# Nanobody mutations against citramalate synthase

Target, citramalate synthase: MDGFVRHQIEGASVEIDVVPVTPRGYCARFRIFRDASDKPEWHQVHVSDSVFDTPEEAEEAARSMAVEQVLAGGGS

Starting nanobody, numbered sequentially: QVQLQESGGGLVQAGGSLRLSCAVSGISVSKISIYWYRQAPGKQRELVAIINRFGSPAYADSAKGRFTISRDNTKNTVYLQMDNLKPEDTAVYYCNAYVNREEYWGQGTQVTVSS

Predicted complex (target, then binder):
């Protein structure tokens, strides 16, 4: 089941995976699809100990980091 | 209730500068990422800059080296400093955020750069 959240961000397709962690909280990872690639690498959301109180916060953090990566890859 | 409000737009000569503000209410700016978009007449809206919830900025190629995004947590406001403005920077500028999977936009502020 491919239940990952998929987003269109500045012409790139991004999948976000939000995972509950022990003892509480959520972490996230994202991957960016390029035109020719079906299996890009997952990137963890790495901001200190990147554990969020809600899945919505984890998702937003991953979205913004994916945007940063798209912008960096797009131009320098 | 989350609200975003832009200000600081206006008419400026090419080579000039403007500072846009995005005042945020209903949530702390330290808990969200703020995106700046712009839309010129007849064109699609394009991302210009982002500052993530941790204060890290990133820029589109069109803005790099000329625009600076920053955040003031005390005033709950995000700024876009625009230097060396060009006529092609003429657009309505919007700030944007996602909160609880809902997308929020300000009303926009017009920037017009004349030669």
């Amino acid at each position: 089941m491919d239940g990952f959240v998929r987003h269109q961000i500045e012409g790139a397709s991004v999948e976000i995976d939000v995972v509950p962690v022990t003892p509480r909280g959520y972490c996230a990872r994202f991957r960016i699809f390029r035109d020719a690639s079906d299996k890009p690498e997952w990137h963890q959301v790495h901001v200190s100990d990147s554990v969020f109180d809600t899945p919505e916060e984890a998702e937003e953090a991953a979205r913004s980091m994916a945007v940063e990566q798209v912008l960096a890859g797009g131009g320098s | 209730q989350v609200q975003l409000q832009e200000s600081g737009g206006g008419l400026v000569q090419a080579g000039g500068s403007l500072r846009l503000s995005c005042a945020v209410s209903g949530i702390s700016v330290s808990k969200i990422s703020i995106y700046w978009y712009r839309q010129a007449p007849g064109k699609q809206r394009e991302l210009v800059a982002i500052i993530n919830r941790f204060g890290s900025p990133a820029y589109a190629d069109s803005a790099k080296g000329r625009f600076t995004i920053s955040r003031d947590n005390t005033k709950n406001t995000v700024y876009l400093q625009m230097d060396n403005l060009k006529p092609e920077d003429t657009a309505v500028y919007y700030c944007n955020a996602y909160v609880n999977r809902e997308e929020y936009w300000g009303q926009g502020t017009q920037v017009t750069v004349s030669s």

All structures here were computed, and every statement about binding rests on those predicted interfaces, not on measurement.

## The CDR loops and the target helix

The first candidate combined Ile50Pro, Arg53Glu, Ala58Arg and Tyr98Leu, and its predicted binding was much weaker. No reliable complex emerged. In the starting template, Ile50 had rested against target Ser64 and Val67, Ala58 against Glu68 and Leu71, while Tyr98 hydrogen-bonded to target Arg63. Arg53 had formed a salt bridge with target Glu60, so reversing its charge may have caused repulsion, though no mutation was isolated.

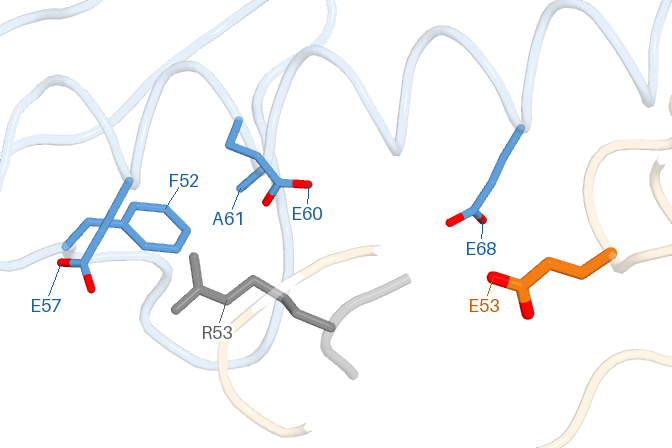
Arg53Glu overlaid on the template's pose near target Glu57, Glu60 and Ala61, with the old side chain gray, the new one orange and target residues blue. Throughout, dashed lines are the polar contacts of just the one model drawn; a bond that most other predictions lack is treated as absent in the text.

Tyr35Asn alone was predicted to be very harmful. The CDR1 tyrosine had leaned on target Val67, and with asparagine the nanobody could not be placed confidently. A short polar side chain probably could not replace the ring's hydrophobic contact.

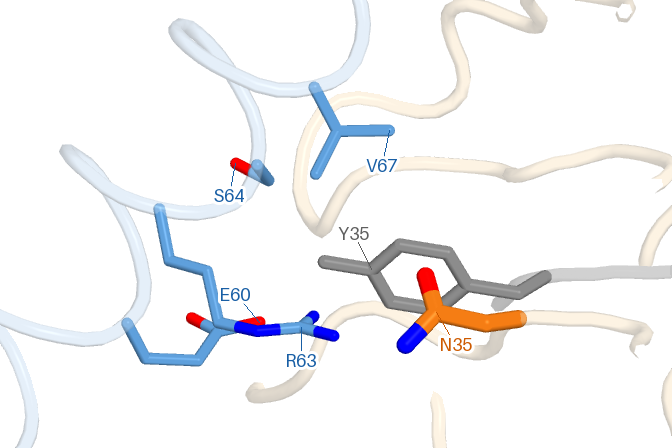
Tyr35Asn with target Arg63, Ser64 and Val67.

Asn100Arg, in CDR3, was predicted to be harmless, with no clear gain. Both side chains only grazed target Glu56, so the added positive charge apparently found no firm partner. The template was unchanged.

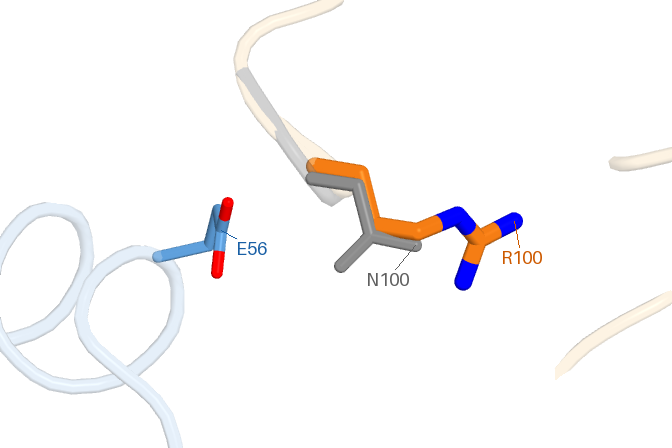
Asn100Arg beside target Glu56.

With Asn52Thr in CDR2, predicted binding was stronger, and this candidate became the template. Asparagine had hydrogen-bonded to target Glu68; threonine gave up that bond but nestled against both Glu68 and Ser64. Binder Phe54 gained contact with target Val45 and Met65, and binder Lys64 bonded to the backbone of target Leu71. The compact, branched threonine may have let the loop sit more snugly on the helix.

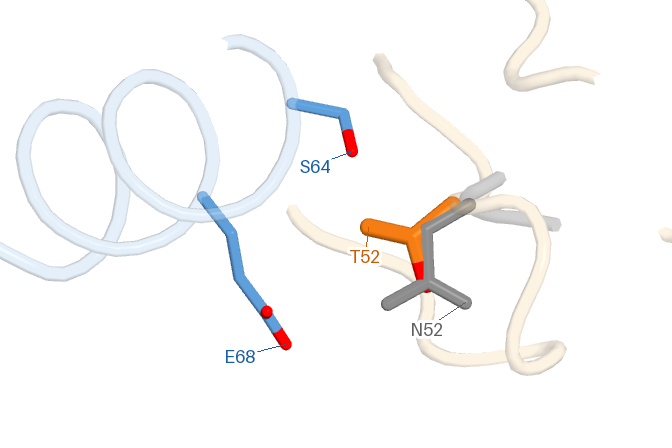
Asn52Thr with target Ser64 and Glu68.

## The acidic patch and its neighbors

Ser33Asp, Tyr59Gly and Asn100Asp together were predicted to bind far worse, leaving no dependable binding mode. Binder Ser33 had hydrogen-bonded to target Glu60 and Ser64, whereas Tyr59 and Asn100 only skimmed target Leu71 and Glu56, respectively. Both new aspartates would face glutamates, making repulsion a plausible contributor.

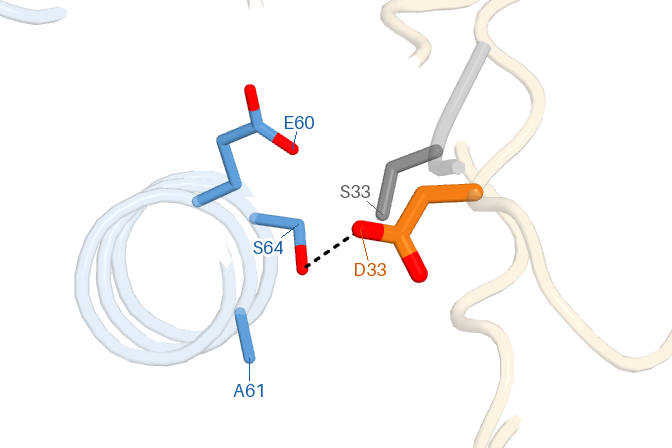
Ser33Asp with target Glu60, Ala61 and Ser64.

For Arg53Lys, Ser56Glu, Tyr59Pro and Asn100Tyr, the predicted effect was strongly negative, and the complex was unresolved. In this template, Arg53 had formed salt bridges with target Glu57 and Glu60 and touched Ala61; the other mutated residues were marginal contacts. Lysine preserved the charge, but the new glutamate would lie near target Glu68, and proline might have distorted the binder's backbone.

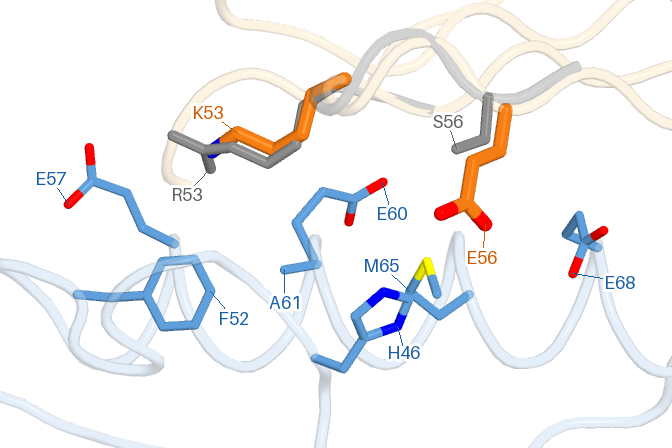
Arg53Lys and Ser56Glu with target Glu57, Glu60, Ala61 and Glu68.

The candidate carrying Tyr35Trp, Asn100Tyr and Arg101Leu was predicted to bind much worse, with no trustworthy placement. Tyr35 had been hydrogen-bonding to target Arg63 while lying against Ser64 and Val67, an arrangement tryptophan might not fit. Leucine also could not reproduce Arg101's salt bridge with target Glu59. Either change could have mattered.

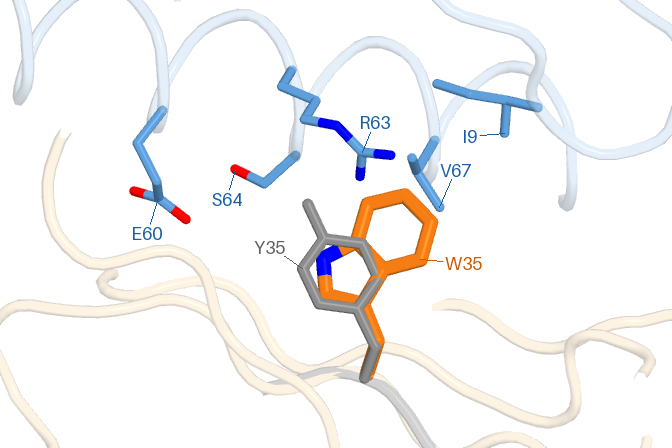
Tyr35Trp overlaid on the template's pose, with target Arg63, Ser64 and Val67.

Ser33Asn, Phe54Leu, Tyr98Gln and Asn100Thr made predicted binding far weaker. The position of the nanobody became uncertain. Phe54 had covered target Val45, Phe52, Ala61 and Met65, and Tyr98 had lain along target Arg63 and hydrogen-bonded to it. Losing both rings while enlarging binder residue 33 may have spoiled the fit in several places.

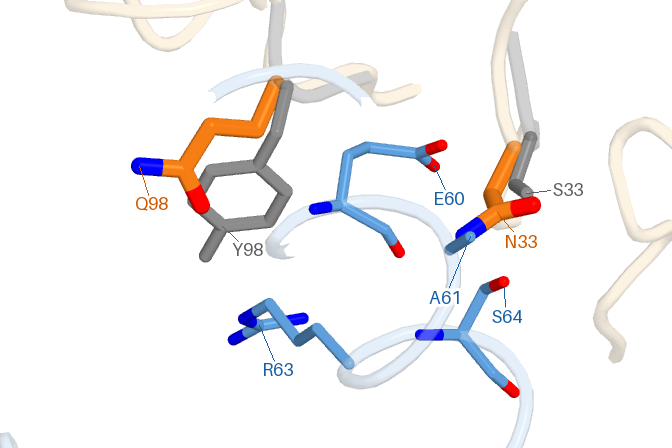
Tyr98Gln and Ser33Asn overlaid on the template's pose, with target Glu60, Arg63 and Ser64.

Thr52Ser, Arg53Gln, Ser56Asp and Asn100Arg were predicted to be very harmful as a set. Ser52 hydrogen-bonded to target Glu68 but lacked threonine's packing, and Gln53 held no lasting contact in place of arginine's salt bridges. Binder residues 56 and 100 stayed peripheral. Elsewhere, Ser33 lost a hydrogen bond to target Glu60, Tyr35 left target Ser64, and Phe54 left target Val45. The new bond evidently did not compensate.

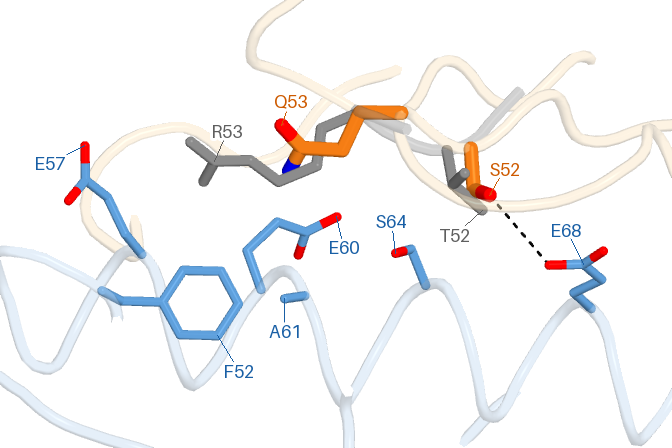
Arg53Gln and Thr52Ser with target Glu57, Glu60, Ser64 and Glu68.

## Around target Arg63, Ser64 and Val67

The predicted effect of Tyr35Asp, Ile50Thr, Arg53Tyr and Tyr98Phe was heavily negative, and no convincing complex formed. Binder Tyr35 and Ile50 had jointly covered target Ser64 and Val67, and both became smaller and more polar, probably a poor match for valine. The set also removed Arg53's charge and the hydroxyl of Tyr98, which had been hydrogen-bonded to target Arg63.

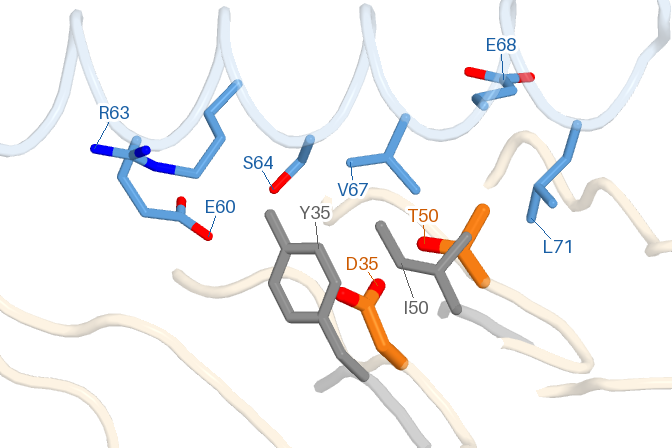
Ile50Thr and Tyr35Asp with target Arg63, Ser64 and Val67.

Predicted binding was much weaker with Ile50Asn, Phe54Gly, Ser56Val and Arg101Asn. The nanobody had no well-defined orientation. These mutations removed the isoleucine over target Val67, the ring over target Phe52 and Met65, and the charge paired with target Glu59. Ser56 had only brushed target Glu68, but the individual costs could not be separated.

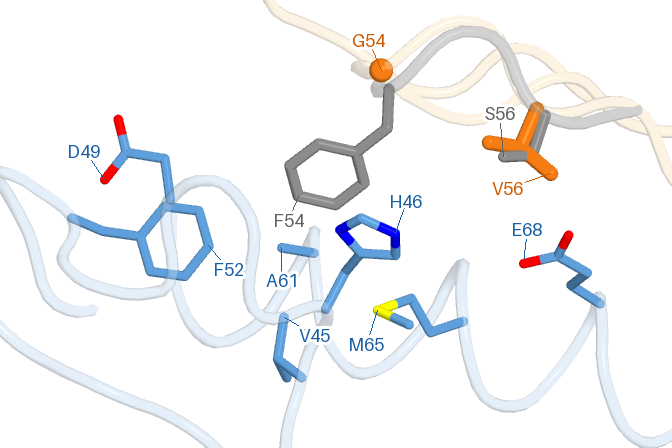
Phe54Gly and Ser56Val overlaid on the template's pose, with target Val45, Phe52, Met65 and Glu68.

Glu103Asp, in CDR3, was predicted to be harmless, leaving binding about level. Glutamate had made no persistent contact, and aspartate just reached target Arg63. Binder Tyr98 gained contact with target His7 and a hydrogen bond to Glu59, while Tyr35 and Phe54 lost contact with target Ser64 and Val45, respectively. These shifts may have canceled out, and the mutation was not kept.

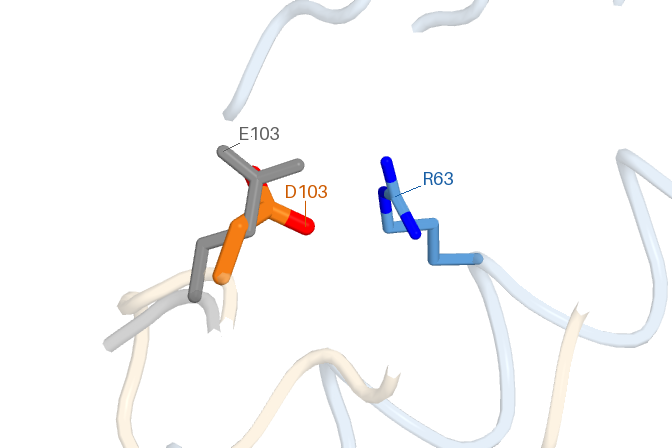
Glu103Asp beside target Arg63.

A candidate with Ser33Asn, Ser56His and Arg101Asn was predicted to bind far worse and could not be positioned reliably. Asparagine may have been too large where binder Ser33 had met target Glu60 and Ser64. In place of Arg101, which had touched target Glu56 and paired with Glu59, it offered neither the reach nor the charge.

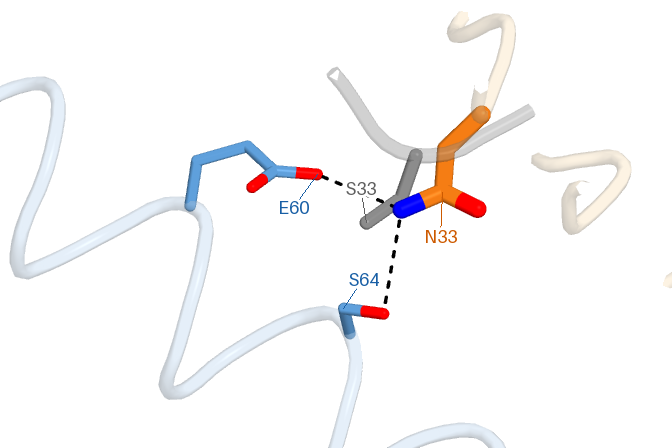
Ser33Asn with target Glu60 and Ser64.

## Along the helix, from Ala72 to Glu56

Tyr35Trp, Thr52Leu, Ser56Thr and Tyr59Ser had a large negative predicted effect, with no credible docking arrangement. Binder Tyr35 and Thr52 had both sat against target Ser64, so enlarging them together may have crowded the helix. Ser56 and Tyr59 had contributed only glancing contacts.

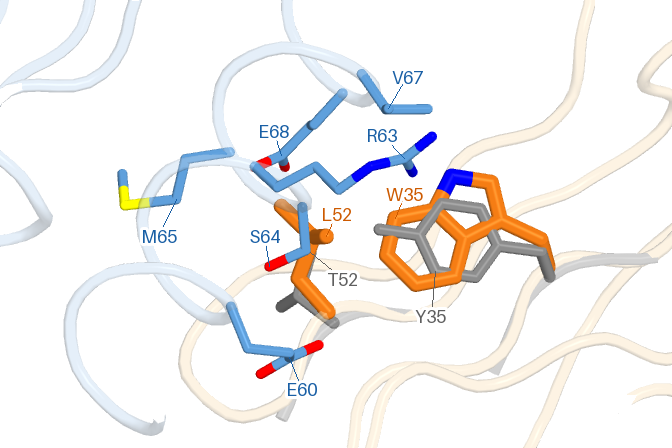
Tyr35Trp and Thr52Leu overlaid on the template's pose, with target Ser64, Val67 and Glu68.

Ile32Ser, Pro57Thr and Ala58Gln were predicted to be helpful, and all were carried into the template. Binder residues 32 and 57 remained at the fringe, near target Glu60 and Glu68. The longer Gln58 kept alanine's contacts with target Glu68 and Leu71 and extended to Ala72, a possible but unisolated source of the gain. Binder Ile50 also reached target Glu68, and Tyr98 engaged target His7 and Glu59. Meanwhile, Tyr35 slipped off target Ser64, and Phe54 off target Val45 and Met65.

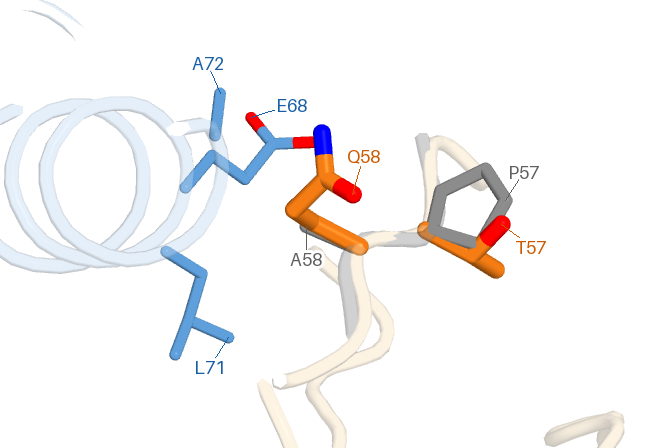
Ala58Gln and Pro57Thr with target Glu68, Leu71 and Ala72.

With Ser33Ala, Arg53Met, Asn100Arg and Glu103Asp, the nanobody was predicted to bind better, and this became the template. Arg53 had by then only grazed target Glu57 and Glu60, whereas methionine settled against Glu60 and Ala61. Arg100 lay against target Glu56 and made a backbone hydrogen bond with Glu60, and binder Phe54 regained target Met65.

There were losses too: Ala33 gave up serine's hydrogen bonds, Asp103 lost the salt bridge that Glu103 had acquired with target Arg63, and Arg101 pressed less closely on target Glu59. Improved packing may have outweighed these. Asn100Arg and Glu103Asp had each been neutral on an earlier template, and no single mutation could be credited.

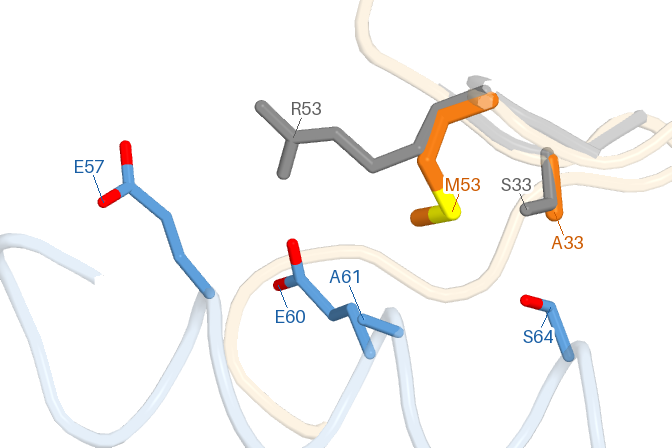
Arg53Met and Ser33Ala with target Glu57, Glu60, Ala61 and Ser64.

Arg101Tyr alone made predicted binding much weaker, and no confident complex was obtained. Arginine had formed a salt bridge with target Glu59, which neutral tyrosine could not. Since the candidates with leucine or asparagine here had also fared badly, that charge pair was probably an anchor.

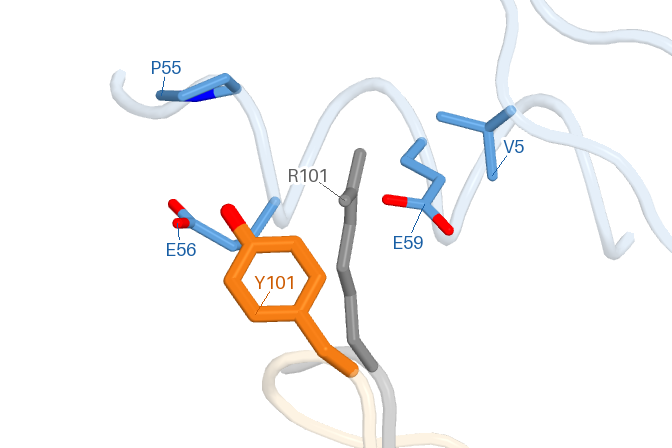
Arg101Tyr overlaid on the template's pose, with target Glu56 and Glu59.

## What the target wants from a binder

The best design carried Ile32Ser, Ser33Ala, Asn52Thr, Arg53Met, Pro57Thr, Ala58Gln, Asn100Arg and Glu103Asp. It was predicted to bind far better than the starting nanobody, with a confidently modelled interface.

Final sequence: QVQLQESGGGLVQAGGSLRLSCAVSGISVSKSAIYWYRQAPGKQRELVAIITMFGSTQYADSAKGRFTISRDNTKNTVYLQMDNLKPEDTAVYYCNAYVRREDYWGQGTQVTVSS

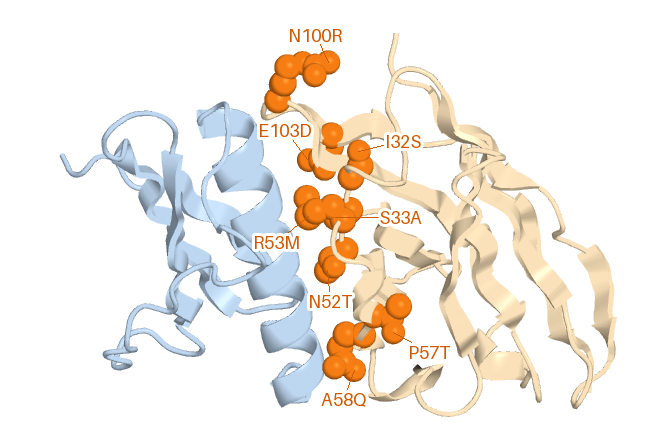
The final complex, with the target pale blue, the binder pale orange and side chains that differ from the start as orange spheres.

The predictions favored close packing along the target helix from Glu56 to Ala72. Single mutations gave the clearest evidence, supporting the binder's aromatic Tyr35 at target Arg63 and Val67, compact Thr52 at Ser64 and Glu68, and positive Arg101 at Glu59.

Support for other positions came from contacts and combined mutations. The favored binder kept hydrophobic Leu47 against target Glu10 and Leu71, Ile50 over Val67, and Phe54 against Val47, Ala61 and Met65. Its Tyr98 spanned target His7, Glu59, Glu60 and Arg63, and its Ser56 hydrogen-bonded to Glu68. Longer side chains suited binder positions 53, 58 and 100, where methionine, glutamine and arginine lay along the helix, while position 33 stayed small.

The predictions argued against shrinking Tyr35 or neutralizing Arg101 and, less directly, against adding acids opposite target glutamates, stripping hydrophobic contacts or crowding target Ser64. Not every polar bond needed preserving, since some were given up as packing and predicted binding improved.